# Changing a nanobody's contacts with a Xanthomonas Imm1 family immunity protein

Target, the Imm1 family immunity protein: MQGNMIKAIEEVRQGAFAKSFDFDVESLDQCLDAVRRMNGGDRTLISFSVDGLSIMVGGGDGQYVVTMESDELIVNVVNSSASGDEFVEITVGGQACEYPDIYVVGLDQVEAALRHRIFNEEGQDVEYEVIPK

Starting nanobody: QVKLEESGGGLVQAGRSLRLSCAASEHLFSFVAMGWFRQAPGKERESVAVIYIANGARSYADSVKGRFTISRDNAKKTLYLQMNSLKPEDTAVYYCAAKRGLFSSFDSWGQGTQVTVSS

Backbone model:
């Protein structure tokens, strides 16, 4: 999978207005640079696309949601430490939503998921929920 | 093209409950989000509740929080809106809507179902 161009889309908001920026990334470090720009405020939504896989990263400022989609599957990154009983408010794409706490993860889990799913490299263990479409 | 068909509207007394259904012609995982919108006479259409299909994340208008619940049944390809403690101000045509793109607007709409709440 090395050598495939990863298409990234980053959203930046100014009040009610949103702009999307399309760009190419080639490495995990470049993906993480984009994720690190997320702040839970005006930068809360990034997607990465490669080889039929679409990855959404939402939130920022230490609280993220990660959802991956292909033709066959939806895959959510899961926070195994969460109780499963609560909701956390996360702003994604300018919309404050109540997310089940099992999907709210930290930056280290975002990094581990991107490393594993885009770059096929082992790293920190990541738990997933896999939903057939 | 997807078909969205609402049902369950009607005349109901204030304080009572009503459940709306929206049947989709394809699997709900074809959409990033689905939602309920409403339009009262002389007013602009407003968002009531939205659900993101992949992870069940939900957003509600302030005027309905604690009273309305959005949900779905993936096996039945159906979206629901449970409306409790109805008020005359909830009177409107309710629309089911869906969007396919993370960065797009809602572009698939049902025909609407009338909800009338009498005092």
């Amino acid at each position: 999978m090395q050598g495939n161009m990863i298409k990234a889309i980053e959203e930046v908001r100014q009040g009610a207005f949103a702009k999307s920026f399309d760009f190419d990334v080639e490495s995990l470090d470049q993906c993480l640079d984009a994720v690190r720009r997320m702040n839970g405020g005006d930068r809360t939504l990034i997607s990465f696309s490669v080889d039929g896989l679409s990855i959404m990263v939402g939130g920022g400022d230490g609280q993220y949601v990660v959802t991956m989609e292909s033709d066959e599957l939806i895959v959510n990154v899961v926070n195994s430490s969460a109780s499963g009983d609560e909701f956390v408010e996360i702003t994604v794409g300018g919309q404050a939503c109540e997310y089940p706490d099992i999907y709210v993860v930290g930056l280290d889990q975002v990094e581990a998921a991107l490393r594993h799913r885009i770059f096929n490299e082992e790293g920190q263990d990541v738990e997933y929920e896999v939903i057939p479409k | 093209q997807v078909k969205l068909e609402e049902s369950g509207g009607g005349l109901v007394q204030a304080g009572r409950s009503l459940r709306l259904s929206c049947a989709a012609s394809e699997h709900l995982f074809s959409f990033v989000a689905m939602g309920w919108f409403r339009q009262a006479p002389g007013k602009e259409r407003e968002s009531v509740a939205v659900i993101y299909i992949a992870n069940g994340a939900r957003s509600y208008a302030d005027s309905v929080k604690g009273r309305f619940t959005i949900s779905r049944d993936n096996a039945k390809k159906t979206l629901y809106l449970q409306m409790n403690s109805l008020k005359p101000e909830d009177t409107a045509v309710y629309y089911c809507a869906a969007k396919r793109g993370l960065f797009s607007s809602f572009d698939s709409w049902g025909q609407g179902t009338q909800v009338t709440v009498s005092s």

The site consists mostly of target strands. The binder's CDR2 lies along target Q95 to Y99, with a backbone hydrogen bond between binder R58 and target E98. CDR1 reaches target I74 and I131, while CDR3 covers a patch around target L45. Numbering is sequential along each chain and follows no antibody scheme. All structures and binding effects here are computed, not measured.

## Round 1: S59F

Binder S59, in CDR2, hydrogen-bonds to target Q95 and rests against Q95 and C97. The S59F form is predicted to grip the target about as tightly as the start, which remains the running best.

F59 touches only target Q95. The ring's larger surface may offset the lost bond.

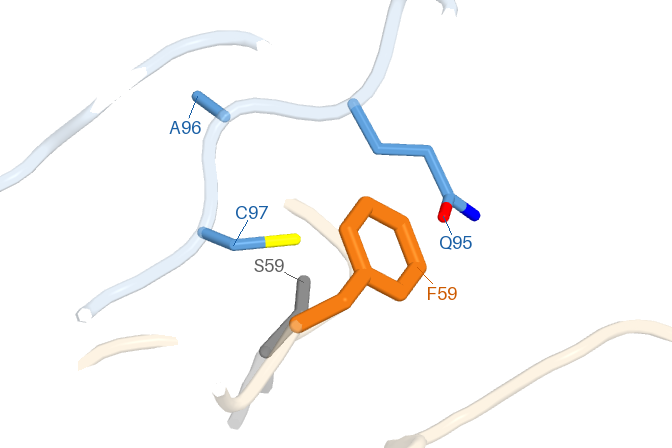
S59F beside target Q95, A96 and C97, with the old side chain gray, the new one orange and target residues blue. Dashes in these pictures mark polar contacts in a single prediction; the text follows the consensus of the predictions, so the two can differ.

## Round 2: G56D and S59V

Binder G56, in CDR2, has no lasting contact, while S59 bonds to target Q95. G56D with S59V on the binder: predicted binding up versus the running best. Both carry forward.

D56 meets target P100, and V59 stays against target Q95 and C97 without the bond. Binder Y60 gains target E98, while binder Y52 loses target C97. The added contacts may help, but this round cannot separate the changes.

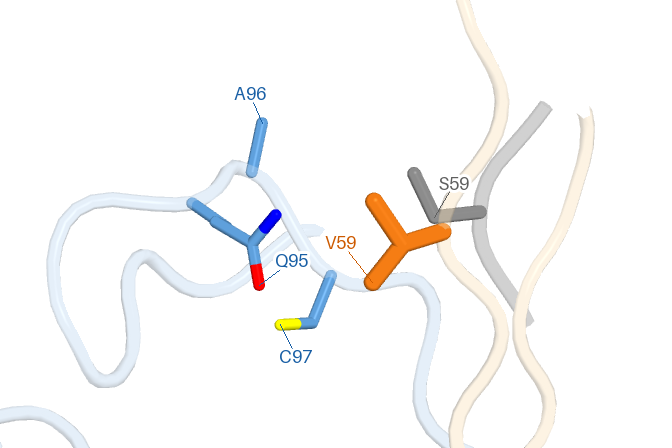
S59V beside target Q95, A96 and C97.

## Round 3: Y52F and L102K

Binder Y52, in CDR2, grazes target Q95, and binder L102, in CDR3, sits against target L45 and M56. Looking at Y52F with L102K, the computed binding verdict is neutral. Neither is kept.

Neither new residue holds a contact, and binder N55 loses target Y103. The contacts do not explain why these losses are tolerated.

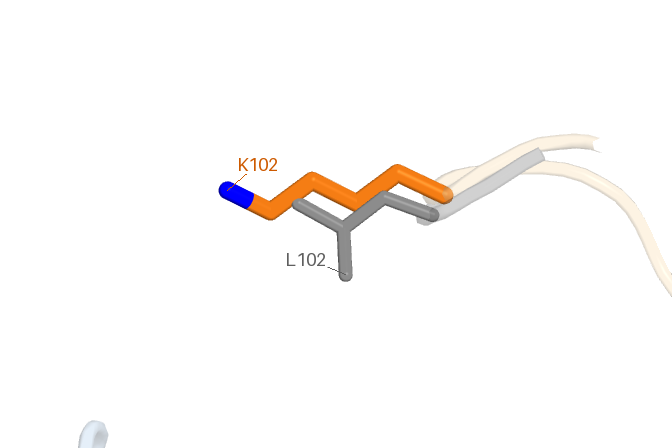
L102K, with the old binder overlaid on the new pose.

## Round 4: A54L and N55F

In CDR2, binder A54 touches target I74 and bonds through its backbone to target N76. Binder N55 bonds to target T67 and lies against target Y99 and Y103. The A54L/N55F form is predicted to grip less tightly than the running best and is dropped.

The binder docks differently, with L54 on target E129 and F55 on target V78 and I102. One or both bulky groups probably fit the original, partly polar site poorly.

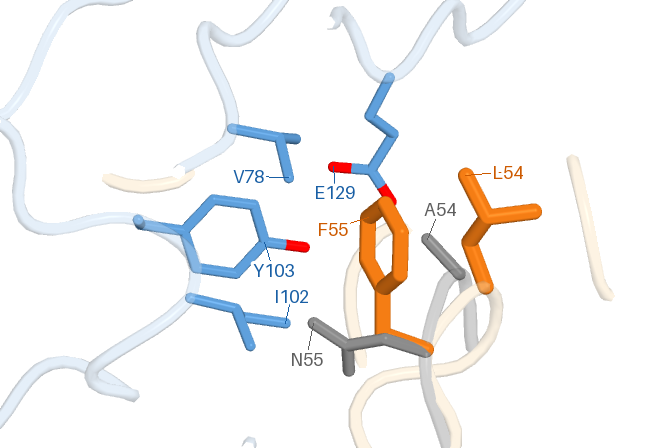
A54L and N55F near target V78, I102, Y103 and E129, with the old binder overlaid on the new pose.

## Round 5: N55Q

Binder N55, which meets target T67, Y99 and Y103, lengthens by one carbon. N55Q on the binder: predicted binding up versus the running best. The change is kept.

Q55 hydrogen-bonds to the backbone of target V66 and nestles among target T67, N76, Y99 and Y103. The longer side chain likely fills this site better while keeping an amide for bonding.

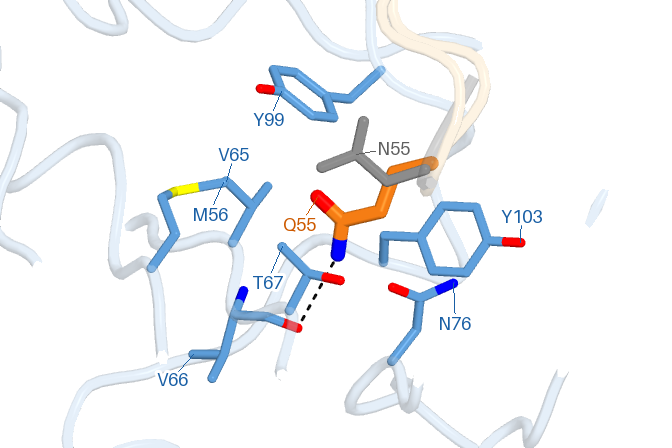
N55Q among target V66, T67, N76, Y99 and Y103.

## Round 6: D56P

Binder D56 now only brushes target F87, E98 and P100. Looking at D56P, the predicted binding verdict is unfavorable, so D56 stays.

P56 still skims target E98 and P100, but binder Q55 rearranges, trading its bond to target V66 and some packing for bonds to target T67, N76 and Y103. Proline's rigid backbone may distort the loop.

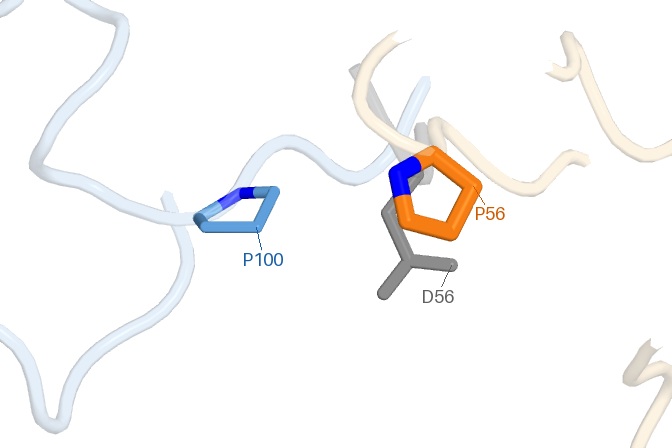
D56P beside target P100.

## Round 7: F29S and Y52M

Binder F29, in CDR1, rests on target I74 and I131, while binder Y52 grazes target Q95. The F29S/Y52M form is modelled to grip less tightly and is set aside.

Neither new residue keeps a contact. The pose shifts, and binder A54 loses target I74 and N76. Removing a ring from a hydrophobic patch is a plausible cause, though F29S is not tested alone.

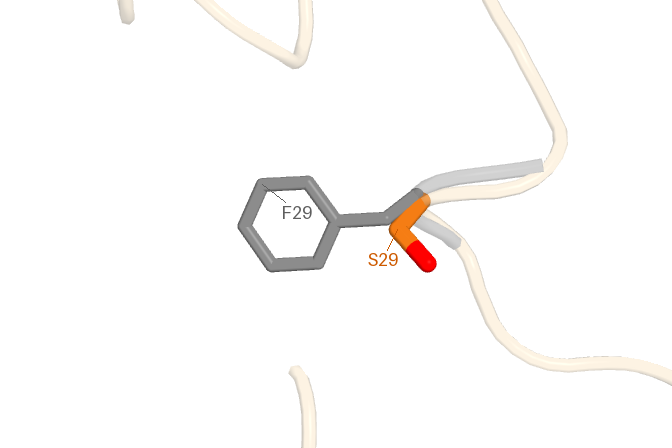
F29S, with the old binder overlaid on the new pose.

## Round 8: Y52G and D56E

Binder Y52 lightly touches target Q95, as binder D56 does target F87, E98 and P100. Y52G with D56E on the binder: predicted binding sharply down versus the running best. Neither is kept.

No reliable pose emerges, so contacts cannot explain the drop. Glycine may loosen CDR2, but the longer acid could also contribute.

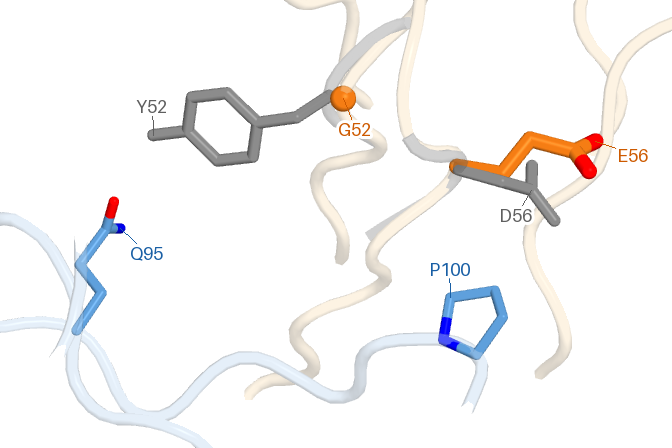
Y52G and D56E overlaid on the earlier pose, near target Q95 and P100.

## Round 9: Y52N and V59R

Binder Y52 skims target Q95, and binder V59 lies against target Q95 and C97. Looking at Y52N with V59R, the computed verdict is strongly unfavorable. The running best stands.

The variant cannot be placed with confidence. Arginine may crowd the target strand, or position 52 may need a larger, less polar side chain.

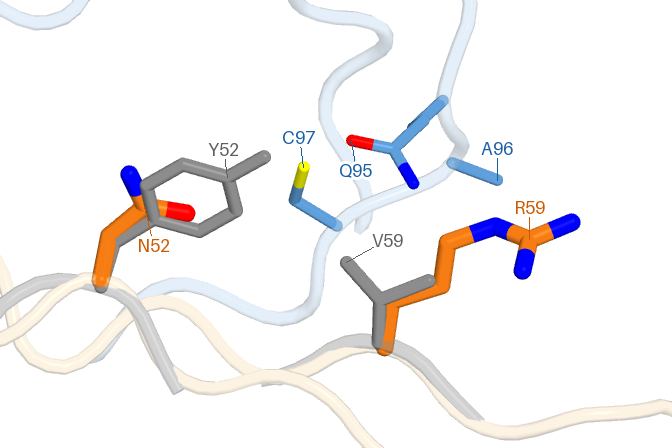
Y52N and V59R overlaid on the earlier pose, near target Q95, A96 and C97.

## Round 10: Y52M and V59S

Binder Y52 again starts at the edge of target Q95, with binder V59 on target Q95 and C97. The Y52M/V59S form is predicted to grip more tightly and becomes the running best.

M52 settles against target C97. The restored S59 also touches C97 and hydrogen-bonds to target Q95 and the A96 backbone. Binder V50 gains target Q95, and binder Q55 gains target V65 while moving its bond from target V66 to T67. A flexible hydrophobic group beside a small hydroxyl seems to suit this strand. Neither earns sole credit, and methionine did not bring a gain alongside F29S.

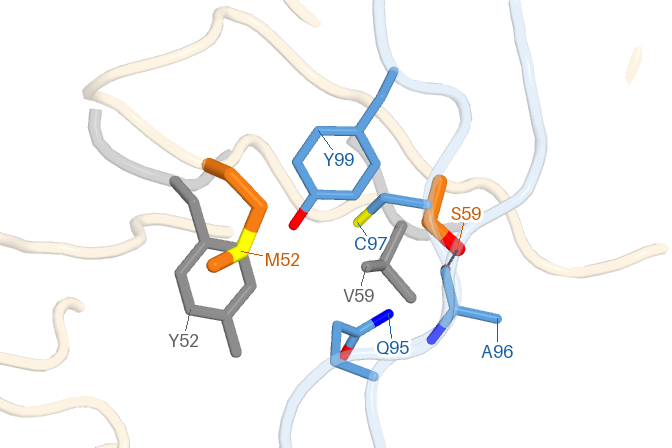
Y52M and V59S beside target Q95, A96, C97 and Y99.

## Round 11: D56G

Binder D56 makes only glancing contact with target E98 and P100. D56G on the binder: predicted binding down versus the running best. D56 is retained.

G56 holds no contact, and binder Q55 loses target V65. Since glycine and proline both disturb Q55, aspartate may act mainly by shaping the loop.

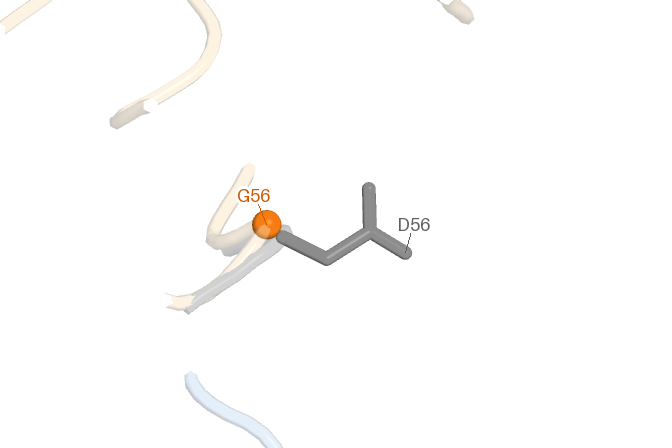
D56G on the binder.

## Round 12: Q55N

Binder Q55 touches target V65, Y99 and Y103 and bonds to target T67 and N76. Looking at Q55N, the predicted verdict is strongly unfavorable. Q55 stays.

N55 keeps only the target tyrosines. The pose shifts, and binder M52 loses target C97. As in round 5, the amide's reach appears to matter.

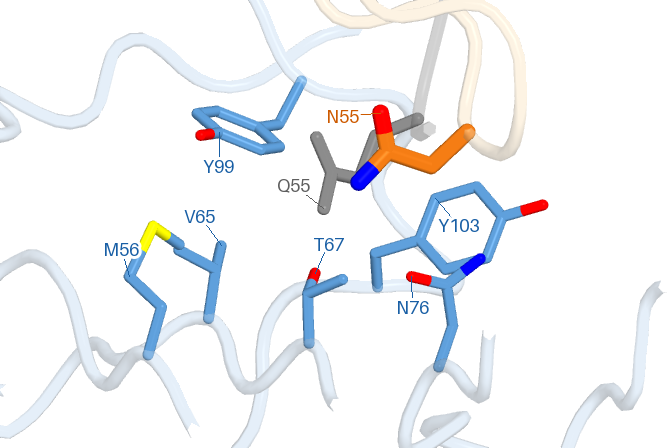
Q55N among target V65, T67, N76, Y99 and Y103.

## Round 13: A57S

Binder A57, in CDR2, rests against target Y99. The A57S form is predicted to grip far less tightly and is dropped.

There is no dependable pose to inspect. A hydroxyl may be costly to bury where a methyl group meets the aromatic ring.

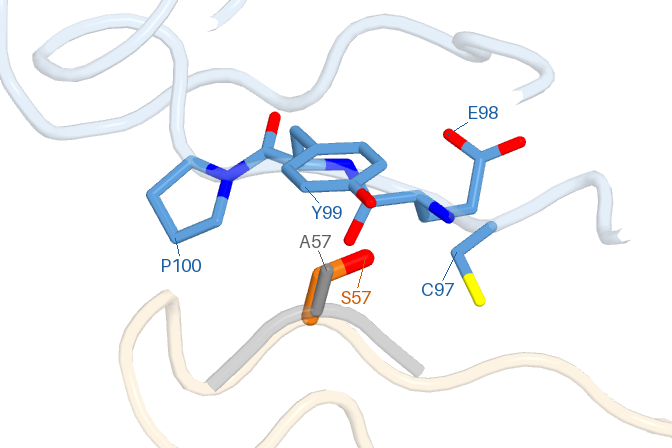
A57S overlaid on the earlier pose, near target C97, E98, Y99 and P100.

## Round 14: F31I and V32P

Binder F31 and V32, in CDR1, have no persistent target contacts. F31I with V32P on the binder: predicted binding flat versus the running best. Neither carries forward.

Both new residues also stay clear of the target, which may explain the tolerance. Contacts gained elsewhere, including binder F29 with target K133, bring no clear benefit.

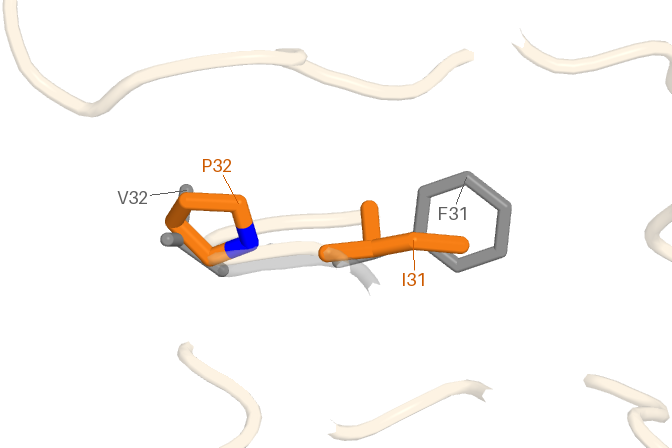
F31I and V32P on the binder.

## Round 15: A57H and F103Q

Binder A57 touches target Y99, while binder F103, in CDR3, covers target I9, E11, L45, I46 and S47. Looking at A57H with F103Q, the computed verdict is strongly unfavorable. Both are discarded.

No trustworthy pose results. Histidine may be too large or polar at 57, and glutamine may cover the CDR3 patch poorly. Their effects cannot be separated.

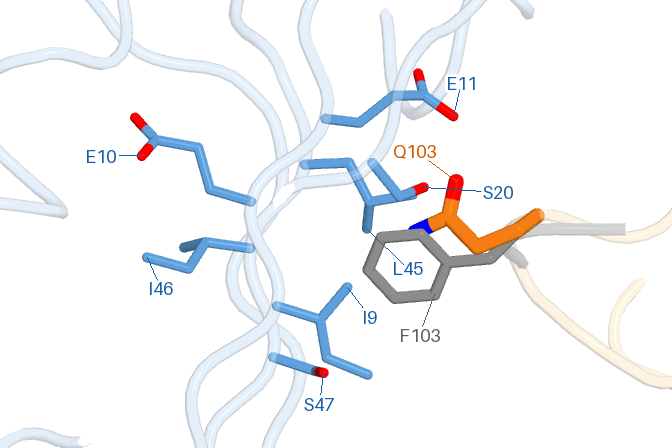
F103Q overlaid on the earlier pose, near target I9, E11, L45, I46 and S47.

## The final design

The overall best comes from round 10 and is predicted to bind far better than the start, with a confidently modelled interface. It carries Y52M, N55Q and G56D, with position 59 back at serine.

Final nanobody: QVKLEESGGGLVQAGRSLRLSCAASEHLFSFVAMGWFRQAPGKERESVAVIMIAQDARSYADSVKGRFTISRDNAKKTLYLQMNSLKPEDTAVYYCAAKRGLFSSFDSWGQGTQVTVSS

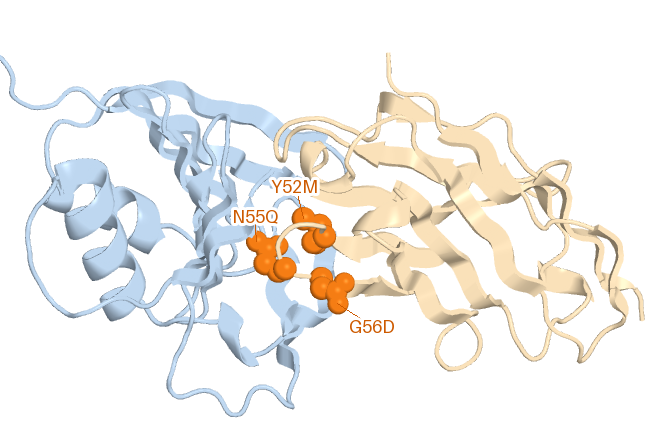
The final complex, with the target pale blue, the binder pale orange and side chains that differ from the start as orange spheres.

## What this target wants

The predictions favor an interface built around CDR2, with binder R58 paired to the target E98 backbone. Single changes give the firmest guidance: glutamine at binder 55 to reach target T67 and N76, small nonpolar alanine at 57 against target Y99, and aspartate over glycine or proline at 56. Methionine at 52 and serine at 59 are favored as a pair along target Q95 to C97.

On the flanks, the predictions support keeping aromatic binder F29 and F103 on their largely hydrophobic patches, though that evidence comes from paired changes. Binder positions 31, 32 and 102 tolerate the substitutions tried. The predictions argue against a shorter amide at 55, polar groups at 57, bulky hydrophobic groups at 54 and 55 together, and the pairs Y52G/D56E and Y52N/V59R.